A two-helix minibinder against yeast YIM1

A tryptophan on a short helix of Saccharomyces cerevisiae protein YIM1 lay near the middle of the site studied here. To one side was a largely nonpolar surface of helix and strand, and to the other a stretch bearing tyrosine and isoleucine side chains. The starting minibinder laid two helices, 70 residues in all, across this site.

Target sequence: MSDEIVTNKSVTYVNNTTPVTITSSELDLRSCYQDDEVVIEVHAAALNPIDFITHQLCNSYIFGKYPKTYSRDYSGVIIKAGKDVDNRWKVGDKVNGMYSHIYGERGTLTHYLILNPAKDIPITHMVEVPKDENDPYDDFVYAAAWPLTFGTAFSTLYDFKKDWTSDSKVLVIGASTSVSYAFVHIAKNYFNIGTVVGICSKNSIERNKKLGYDYLVPYDEGSIVENVKKLKQIVLENDKFDMIFDSVGNHDFFPVIDQFLKPKAKNSFYVTIAGNNKANYKNISWRDFVSLSSILKAINPFKKYNWRFGHPYPPNNFIEVGNEMIKKGTYKPPIDSVYEFDQYKEAIDRLMSNRAKGKVVVKMK

Starting binder sequence: MSYEREDILFFIMILLNMLAEDISDALKKLLKNGTMTPEEVEKIKKKVQKPLSALHKEVYELYEEARRNR

Backbone model:
């Protein structure tokens, strides 16, 4: 008889007063899960800036003494399934998803993840990624890379129930971010939005040209507002945008929003997913991460324009949409680098360097 | 209108996080300047942590309920 007692290693922290470290425990794979749970042998986990930020903002006056496992994105194989688990989830199934819970000890930067596939959503069956000869990564790496960033972008386009058409015009502030990468592909290839304008640094225009943006405007040559105004005059017949998506926390359009955004009657909106602080992670605070002015605009019952704050994990069917786009070849998550589990510190450093070109992934197998 | 409930609950949760941060920062300053001892700071932390953590969890659960019912 084989004893299915395994060592589970996880990357953990307790709160913002403790460093990230490796925690080891023993699991009996015959009994470590409930009747409604599966055990997933994790093959890969992707890192997101929110993972680092969450650790730095995990205040010890709220979050006490138990360790929390790093990371939210995962891919792996189901190796145990409880007797009450829906028959769609079977031992041997390759799965991926996003596991994001503020409370509890579980997370994805671990060798074994135990979850309830009916409650700990989203989870999906992994799809094969179309590959060419220059593609060094296996399907588990790709499957781990996309749920959080894709889901965030999809939610901003989907959750407010706007009827998108080929006449729709969208402005993306921060064209180069990982979420904006997903956003432009979803906007063009899923919603068939006719015009997507991106704002980025001059140095990133060449890199962004191939992502599907119809126009790219620099923020580091003159005024962002003036540059977009000129673009509107030259190529957009002075039409206003149906949506402005702010991935970086830029407030330049707030005083002049009436010149750029269509009115509430058109169900047009301004969505921010960022706070007031870009790329400075040395001494982050909640006020750096979250823009109170943006939230106050969003909850104002007398607002003239649809100011909205993007919620990180709103419910919708993004995980199945992402699978369909990957299968069709209309989306492929970009991979910057892959690290081994014991290189987790180097992976976090790479992520936080602001030099990664795509997702940073950690392999457990 | 469901977005407004979600947004308000999200805002309350954020205010609780900011409160925790402000309390922590204030006590660090009082310790650094000698107004409080480490023992006094730890006593306050122990009295604040449990009710603040419980309230944060309750608001989070309301937020998640509103989000799921969207």
């Amino acid at each position: 008889m084989s004893d299915e007692i395994v060592t589970n290693k996880s990357v953990t922290y307790v709160n913002n007063t403790t460093p990230v470290t490796i925690t080891s425990s023993e699991l009996d794979l015959r009994s470590c899960y409930q009747d409604d749970e599966v055990v997933i042998e994790v093959h890969a986990a992707a890192l997101n800036p929110i993972d680092f930020i969450t650790h730095q903002l995990c205040n010890s006056y709220i979050f006490g003494k138990y360790p929390k496992t790093y990371s939210r994105d995962y891919s792996g194989v189901i190796i145990k399934a409880g007797k009450d688990v829906d028959n769609r989830w079977k031992v041997g199934d390759k799965v991926n998803g996003m596991y994001s819970h503020i409370y509890g000890e579980r997370g994805t930067l671990t060798h074994y993840l135990i979850l309830n596939p009916a409650k700990d959503i989203p989870i999906t069956h992994m799809v094969e990624v179309p590959k060419d000869e220059n593609d060094p990564y296996d399907d588990f790496v790709y499957a781990a890379a996309w749920p959080l960033t894709f889901g965030t972008a999809f939610s901003t386009l989907y959750d407010f129930k706007k009827d998108w058409t080929s006449d729709s015009k969208v402005l993306v502030i921060g064209a180069s971010t990982s979420v904006s990468y997903a956003f432009v592909h979803i906007a063009k290839n899923y919603f068939n939005i006719g015009t997507v304008v991106g704002i980025c640094s001059k140095n990133s225009i060449e890199r962004n040209k191939k992502l599907g943006y119809d126009y790219l405007v620099p923020y580091d040559e003159g005024s962002i507002v003036e540059n977009v105004k000129k673009l509107k005059q030259i190529v957009l017949e002075n039409d206003k945008f149906d949506m402005i998506f702010d991935s970086v926390g830029n407030h330049d359009f707030f005083p002049v929003i009436d010149q750029f955004l269509k009115p509430k009657a058109k169900n047009s909106f301004y969505v921010t997913i960022a706070g007031n602080n870009k790329a400075n992670y040395k001494n982050i605070s909640w006020r750096d991460f979250v823009s109170l002015s943006s939230i106050l605009k969003a909850i104002n019952p007398f607002k003239k324009y649809n100011w909205r704050f993007g919620h990180p994990y709103p419910p919708n069917n993004f995980i199945e949409v992402g699978n369909e786009m990957i299968k069709k070849g209309t989306y492929k998550p970009p991979i910057d680098s892959v690290y081994e589990f014991d290189q987790y510190k180097e992976a976090i450093d790479r992520l936080m360097s602001n030099r990664a070109k795509g997702k940073v992934v950690v392999k457990m197998k | 209108m469901s977005y407004e409930r979600e947004d308000i609950l999200f805002f309350i949760m954020i205010l609780l996080n900011m409160l925790a941060e402000d309390i922590s920062d204030a006590l660090k300053k009082l310790l650094k300047n000698g107004t409080m001892t480490p023992e006094e700071v730890e006593k306050i932390k122990k009295k604040v942590q449990k009710p603040l953590s419980a309230l944060h969890k309750e608001v989070y659960e309301l937020y998640e309920e509103a989000r799921r019912n969207r």

The binder's first helix ran past the target's H311, F309, I295 and W286 and ended beside Y61, while its second returned along the target's Y61, I62 and Y103. Every swap was made in the binder, and each mutant was compared with the incumbent, the best design up to that point. All structures and outcomes were computer predictions, judged from a modelled interface and not measured.

E21H was strongly disfavored by the calculation. The glutamate, in the first helix, had rested against the target's S285 and W286 and hydrogen-bonded to the W286 backbone. Histidine reached the target's L57 and still bonded to W286, but gave up S285, while the binder's F10 and F11 lost some nonpolar contacts. These changes did not readily explain so large a penalty.

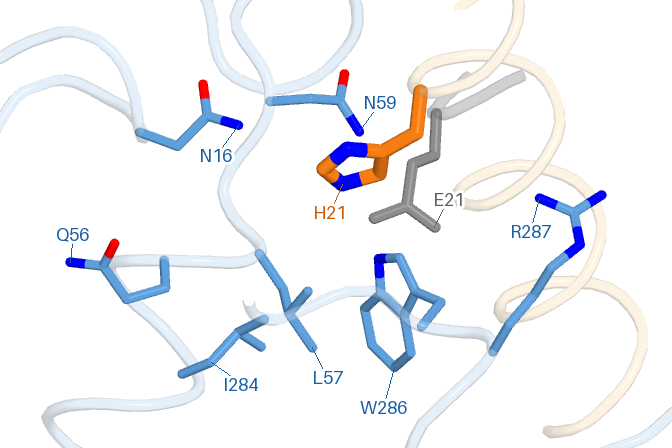
E21H beside target L57, W286 and R287, with the old side chain in gray, the new one in orange and target residues in blue. Throughout, dashed lines are the polar contacts of just the one model drawn; some don't hold up in repeat predictions, and the text doesn't count them.

F11I was inferior by the score. In the first helix, the phenylalanine had spread across the target's L292, I295, L296 and I299. Isoleucine kept only I295 of these, meeting A298 and F309 instead. A smaller, branched side chain probably covered this broad hydrophobic patch less well than a ring.

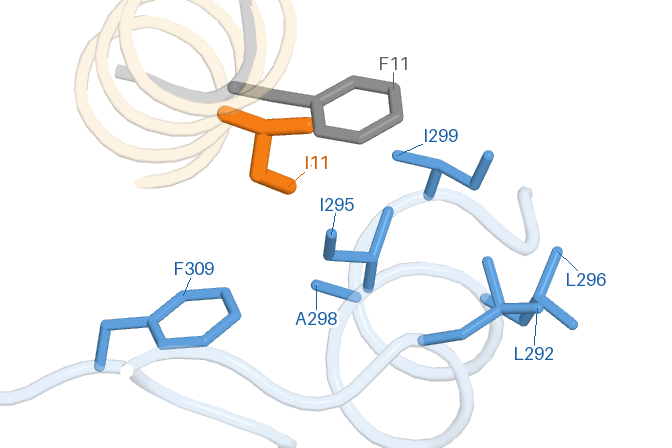
F11I among target L292, I295, L296, A298, I299 and F309.

The calculation disfavored D7N. The aspartate, early in the first helix, had hydrogen-bonded to the target's H311. Asparagine turned toward A298 and W307 and bonded to the W307 backbone, while the binder's F10 lost the target's I295 and H311. In this setting, the new bond apparently did not repay the lost contacts.

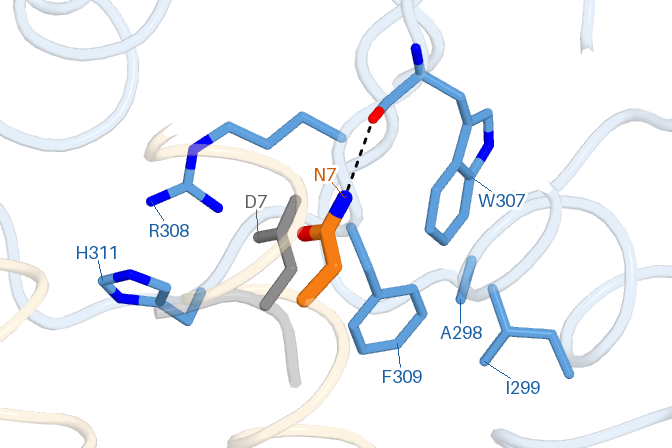
D7N with target A298, W307 and H311.

E21P also scored as inferior. Proline surrendered the glutamate's contacts with the target's S285 and W286 and only grazed N59. It has no side-chain group for hydrogen bonding and tends to distort a helix, and either property may have contributed.

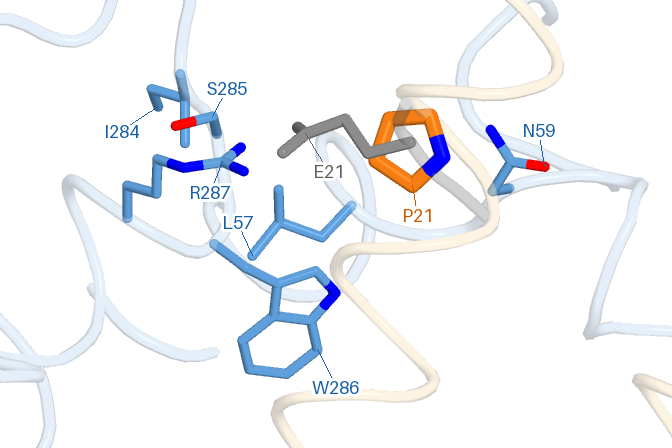
E21P near target N59, S285 and W286.

L52G, in the second helix, was disfavored. Leucine had lain against the target's I62, whereas glycine made only a glancing approach to Y61. The likely costs were an exposed hydrophobic surface on I62 and a more flexible binder helix.

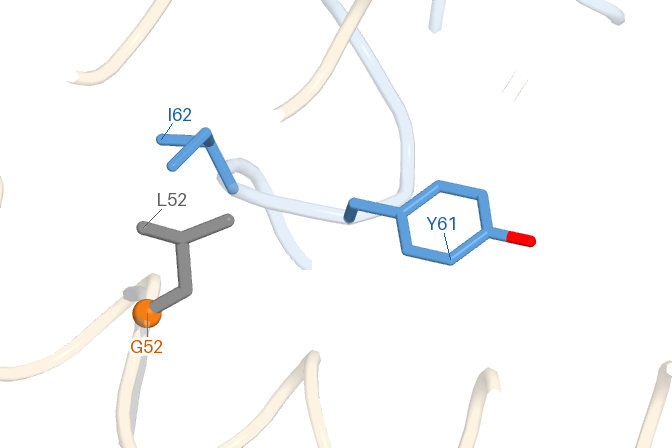
L52G opposite target Y61 and I62.

F11K+D22F+L52F+S53L was far inferior by the score. Lysine at position 11 exchanged four hydrophobic partners for the target's A298 alone. D22F removed a salt bridge to the target's R287, and neither new phenylalanine found a lasting partner. Leucine at 53 touched the target's I62 and Y103 but could not keep the serine's bond to the I62 backbone. With so many losses together, no one swap could be blamed.

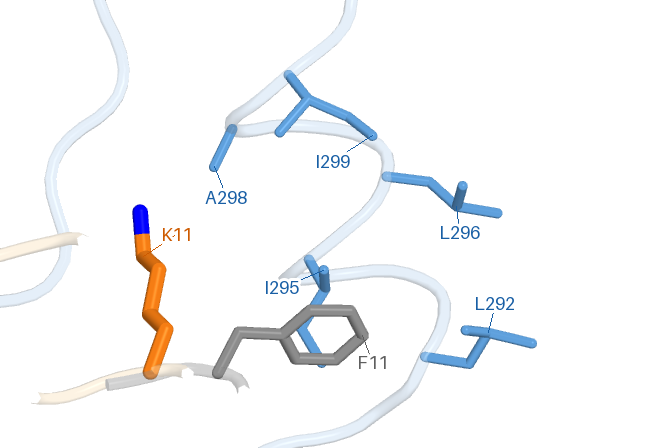
F11K with target L292, I295, L296, A298 and I299.

E21R was disfavored by the calculation. Arginine stayed against the target's S285 and bonded to the I284 backbone, but let go of W286. Losing the tryptophan, and placing a positive charge near the target's R287, were both plausible costs.

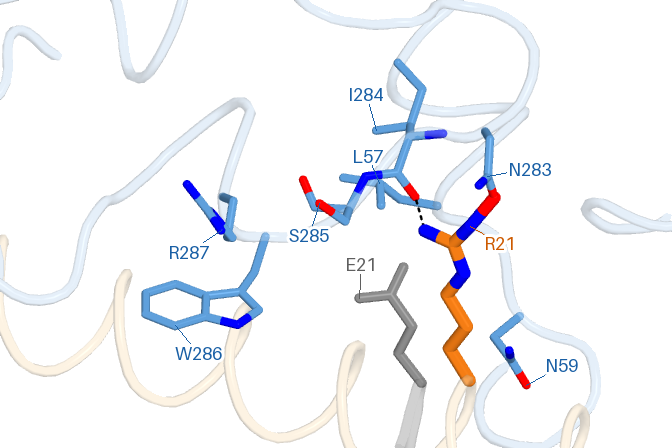
E21R beside target I284, S285, W286 and R287.

The calculation heavily disfavored F10I+L27R+Q49M+R70V. The binder's F10 had touched the target's I295, F309 and H311, while isoleucine merely brushed H311. Arginine at 27 replaced a nonpolar contact with the target's Y61 by a hydrogen bond. Methionine at 49 kept Y61 but lost a bond to the target's S60 backbone, and valine at 70 lost the salt bridge to its D159. The binder also settled in a different position, further obscuring each swap's share.

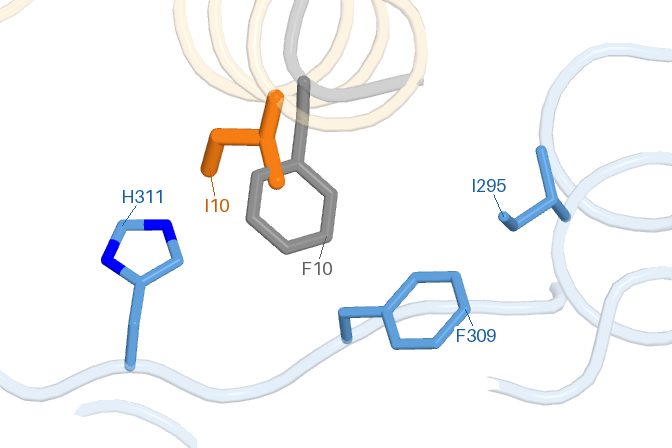
F10I with target I295, F309 and H311.

Q49K proved inferior by the score. From the second helix, glutamine had bonded to the target's S60 backbone and leaned on Y61. Lysine only skimmed S60, Y61 and I62, suggesting that a long, flexible cation was poorly suited to holding this stretch of backbone.

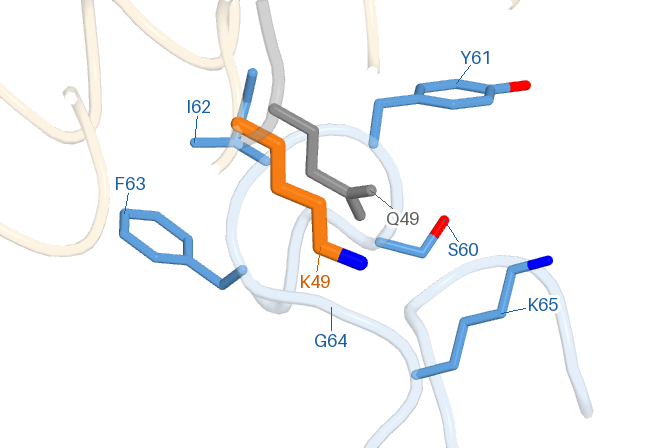
Q49K facing target S60, Y61 and I62.

E21L left the score essentially unchanged, and the incumbent stayed. Leucine lost the backbone hydrogen bond but lay against the target's N59 and W286, and the binder's N17 gained a bond to N59. A negative charge was thus dispensable here. Nonpolar contact with W286 may have compensated, although the histidine mutant had shown that touching this residue was not enough.

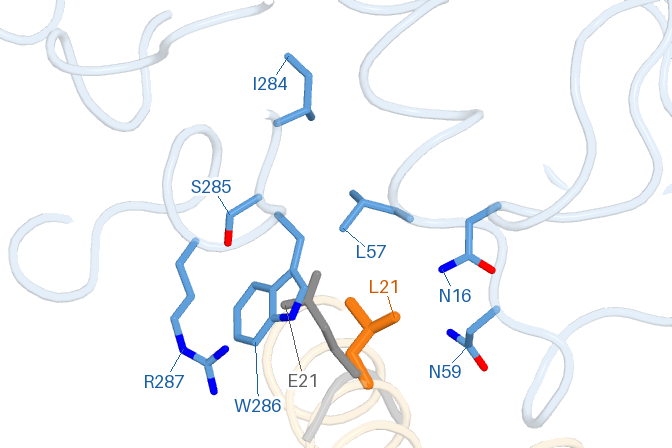
E21L with target N59, S285 and W286.

F11I+N17S+M18I+R70L was disfavored. Isoleucine at 11 again covered less of the hydrophobic patch, reaching only the target's I295 and F309. Serine at 17 kept the target's W286, isoleucine at 18 kept W286 and R287 but lost L292, and leucine at 70 gave up the D159 salt bridge. F11I had been unfavorable alone and may have accounted for part of the result.

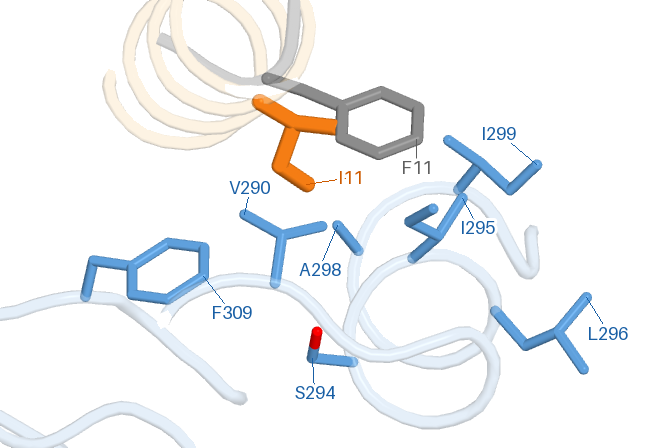
F11I with target I295, L296, I299 and F309.

Q49H was favored by the calculation and became the incumbent. Histidine preserved the glutamine's contact with the target's Y61 and its bond to the S60 backbone, and added a bond to the Y61 backbone. A compact ring with two polar nitrogens seemed to engage this segment more precisely than either glutamine or lysine.

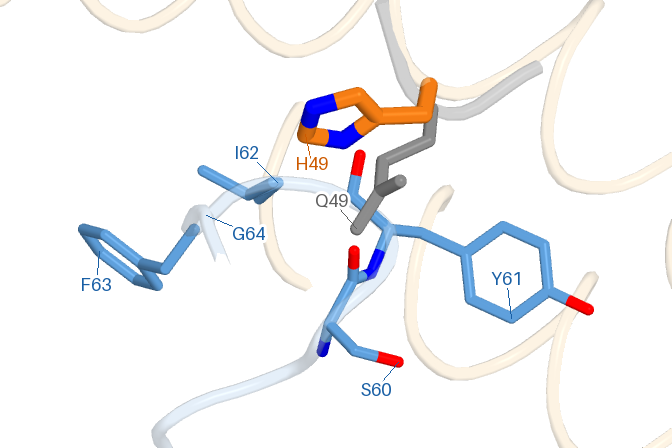
Q49H beside target S60, Y61 and I62.

I14M+L16V+Y60L+E64L, made on that new background, was much inferior by the score. Methionine at 14 retained the target's W286 and V290, and positions 16 and 64 had little or no target contact before or after. Leucine at 60 kept the target's I102 but lost Y103, and the binder's D7 lost its bond to H311. These losses may have mattered, but the contacts only partly explained the size of the drop.

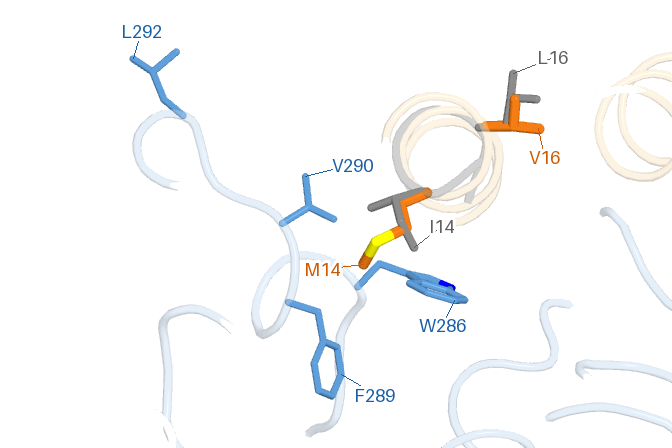
I14M and L16V, with target W286, F289, V290 and L292.

The calculation disfavored H56Y. The second-helix histidine had touched the target's I62 and Y103 and hydrogen-bonded to the latter. Tyrosine lay against I62 and F63 but lost Y103. The binder's K57 and H49 also lost bonds, to the target's Y103 and S60 respectively, so the larger ring may have unsettled this part of the helix.

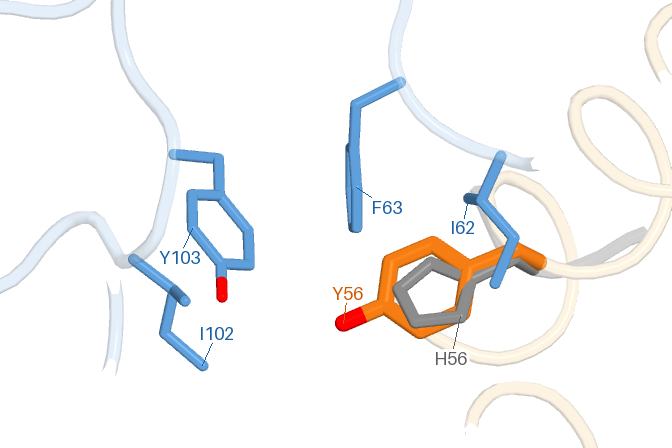
H56Y among target I62, F63, I102 and Y103.

D7N+N17Q+L27D+R70F was superior by the score, and all four swaps were carried forward. Asparagine at 7 left the target's H311 and F309 and bonded to the backbones of A298 and W307. Glutamine at 17 kept the target's W286 and exchanged I62 for F63. Aspartate at 27 added a hydrogen bond to the target's Y61, and phenylalanine at 70 traded the D159 salt bridge for contact with R308. The binder's E4 also gained a salt bridge to the target's K264. No single swap could be credited, and since D7N had been disfavored alone, its effect was either outweighed or dependent on its surroundings.

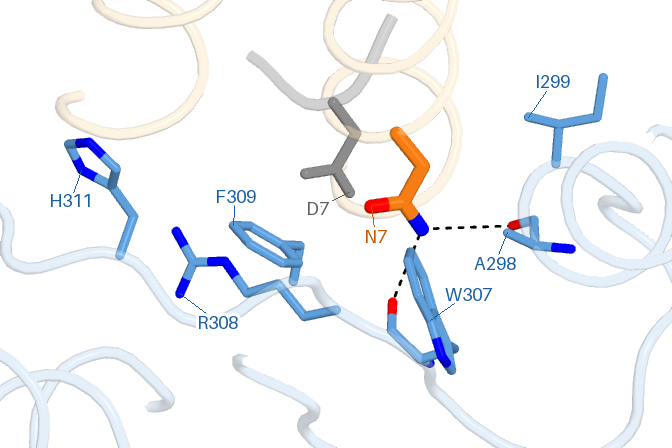
D7N with target A298, W307, F309 and H311.

E6Y+F11Q+L15R+S24L was sharply disfavored by the calculation. Tyrosine at 6 gave up a salt bridge to the target's R308 and moved toward H311, Y313 and P315. The binder's F11 had been nestled among the target's V290, I295, A298, I299 and W307, a surface that glutamine scarcely reached. Arginine at 15 remained peripheral, and leucine at 24 traded a bond to the target's N59 for contact with Y61. The binder moved on the target and lost its E4 salt bridges. The result was consistent with the other losses of F11, though it did not isolate that swap.

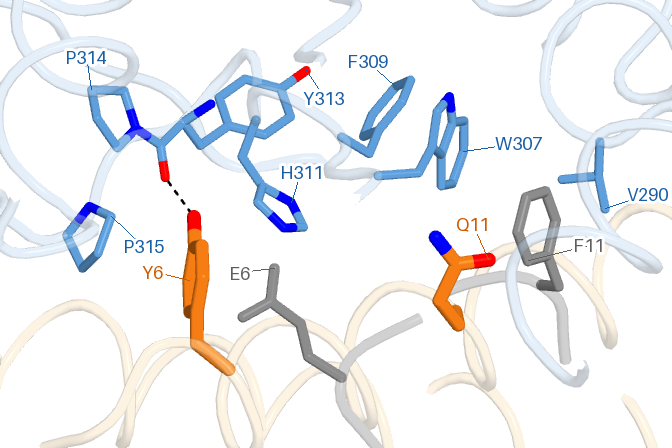
F11Q and E6Y, with target V290, W307, F309, H311, Y313 and P315.

K45Y scored as superior and replaced the incumbent. The second-helix lysine had bonded to the target's S60 and touched Y61. Tyrosine bonded to the S60 backbone and lay across S60, Y61 and K65. Its ring probably offered a broader surface, and removing a positive charge near the target's K65 may also have helped.

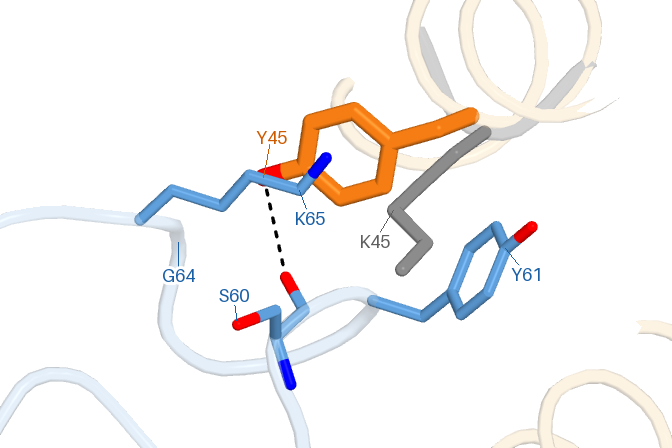
K45Y with target S60, Y61 and K65.

The best design overall was this last mutant, carrying D7N+N17Q+L27D+K45Y+Q49H+R70F. It was far superior to the start by the score, and its interface was predicted with confidence.

Final binder sequence: MSYERENILFFIMILLQMLAEDISDADKKLLKNGTMTPEEVEKIYKKVHKPLSALHKEVYELYEEARRNF

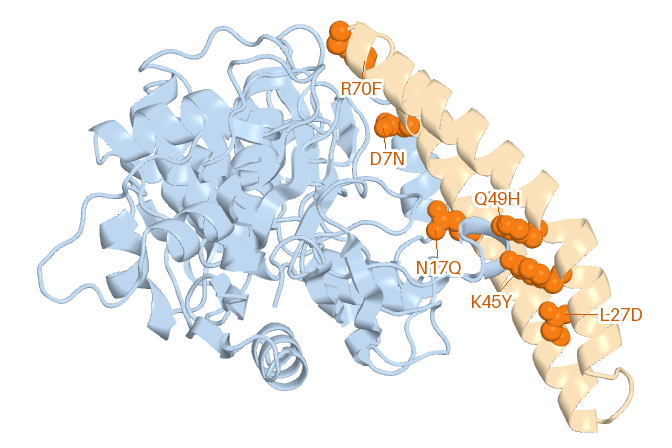
The whole final complex, with the target in pale blue, the binder in pale orange and side chains that differ from the start as orange spheres.

Taken together, the predictions favored a binder that held both sides of the target's W286. On the hydrophobic side, they favored phenylalanine at binder position 11, against the target's V290, I295, A298 and W307, with F10 beside it on F309. The binder's I14, Q17, M18 and E21 surrounded W286 itself. Acidic E4, E6 and D22 paired with the target's K264 and K303, R308, and R287 respectively, although none of these pairings was tested alone.

On the other side, the predictions favored rings capable of hydrogen bonding: tyrosine at binder position 45 and histidine at 49 along the target's S60 and Y61, and histidine at 56 against its Y103. Leucine at 52 supplied nonpolar cover for the target's I62. They disfavored smaller or polar replacements at 11, histidine, proline or arginine at 21, lysine at 49, glycine at 52 and tyrosine at 56. Leucine was tolerated at 21, and asparagine at 7 was favored only in company with other swaps.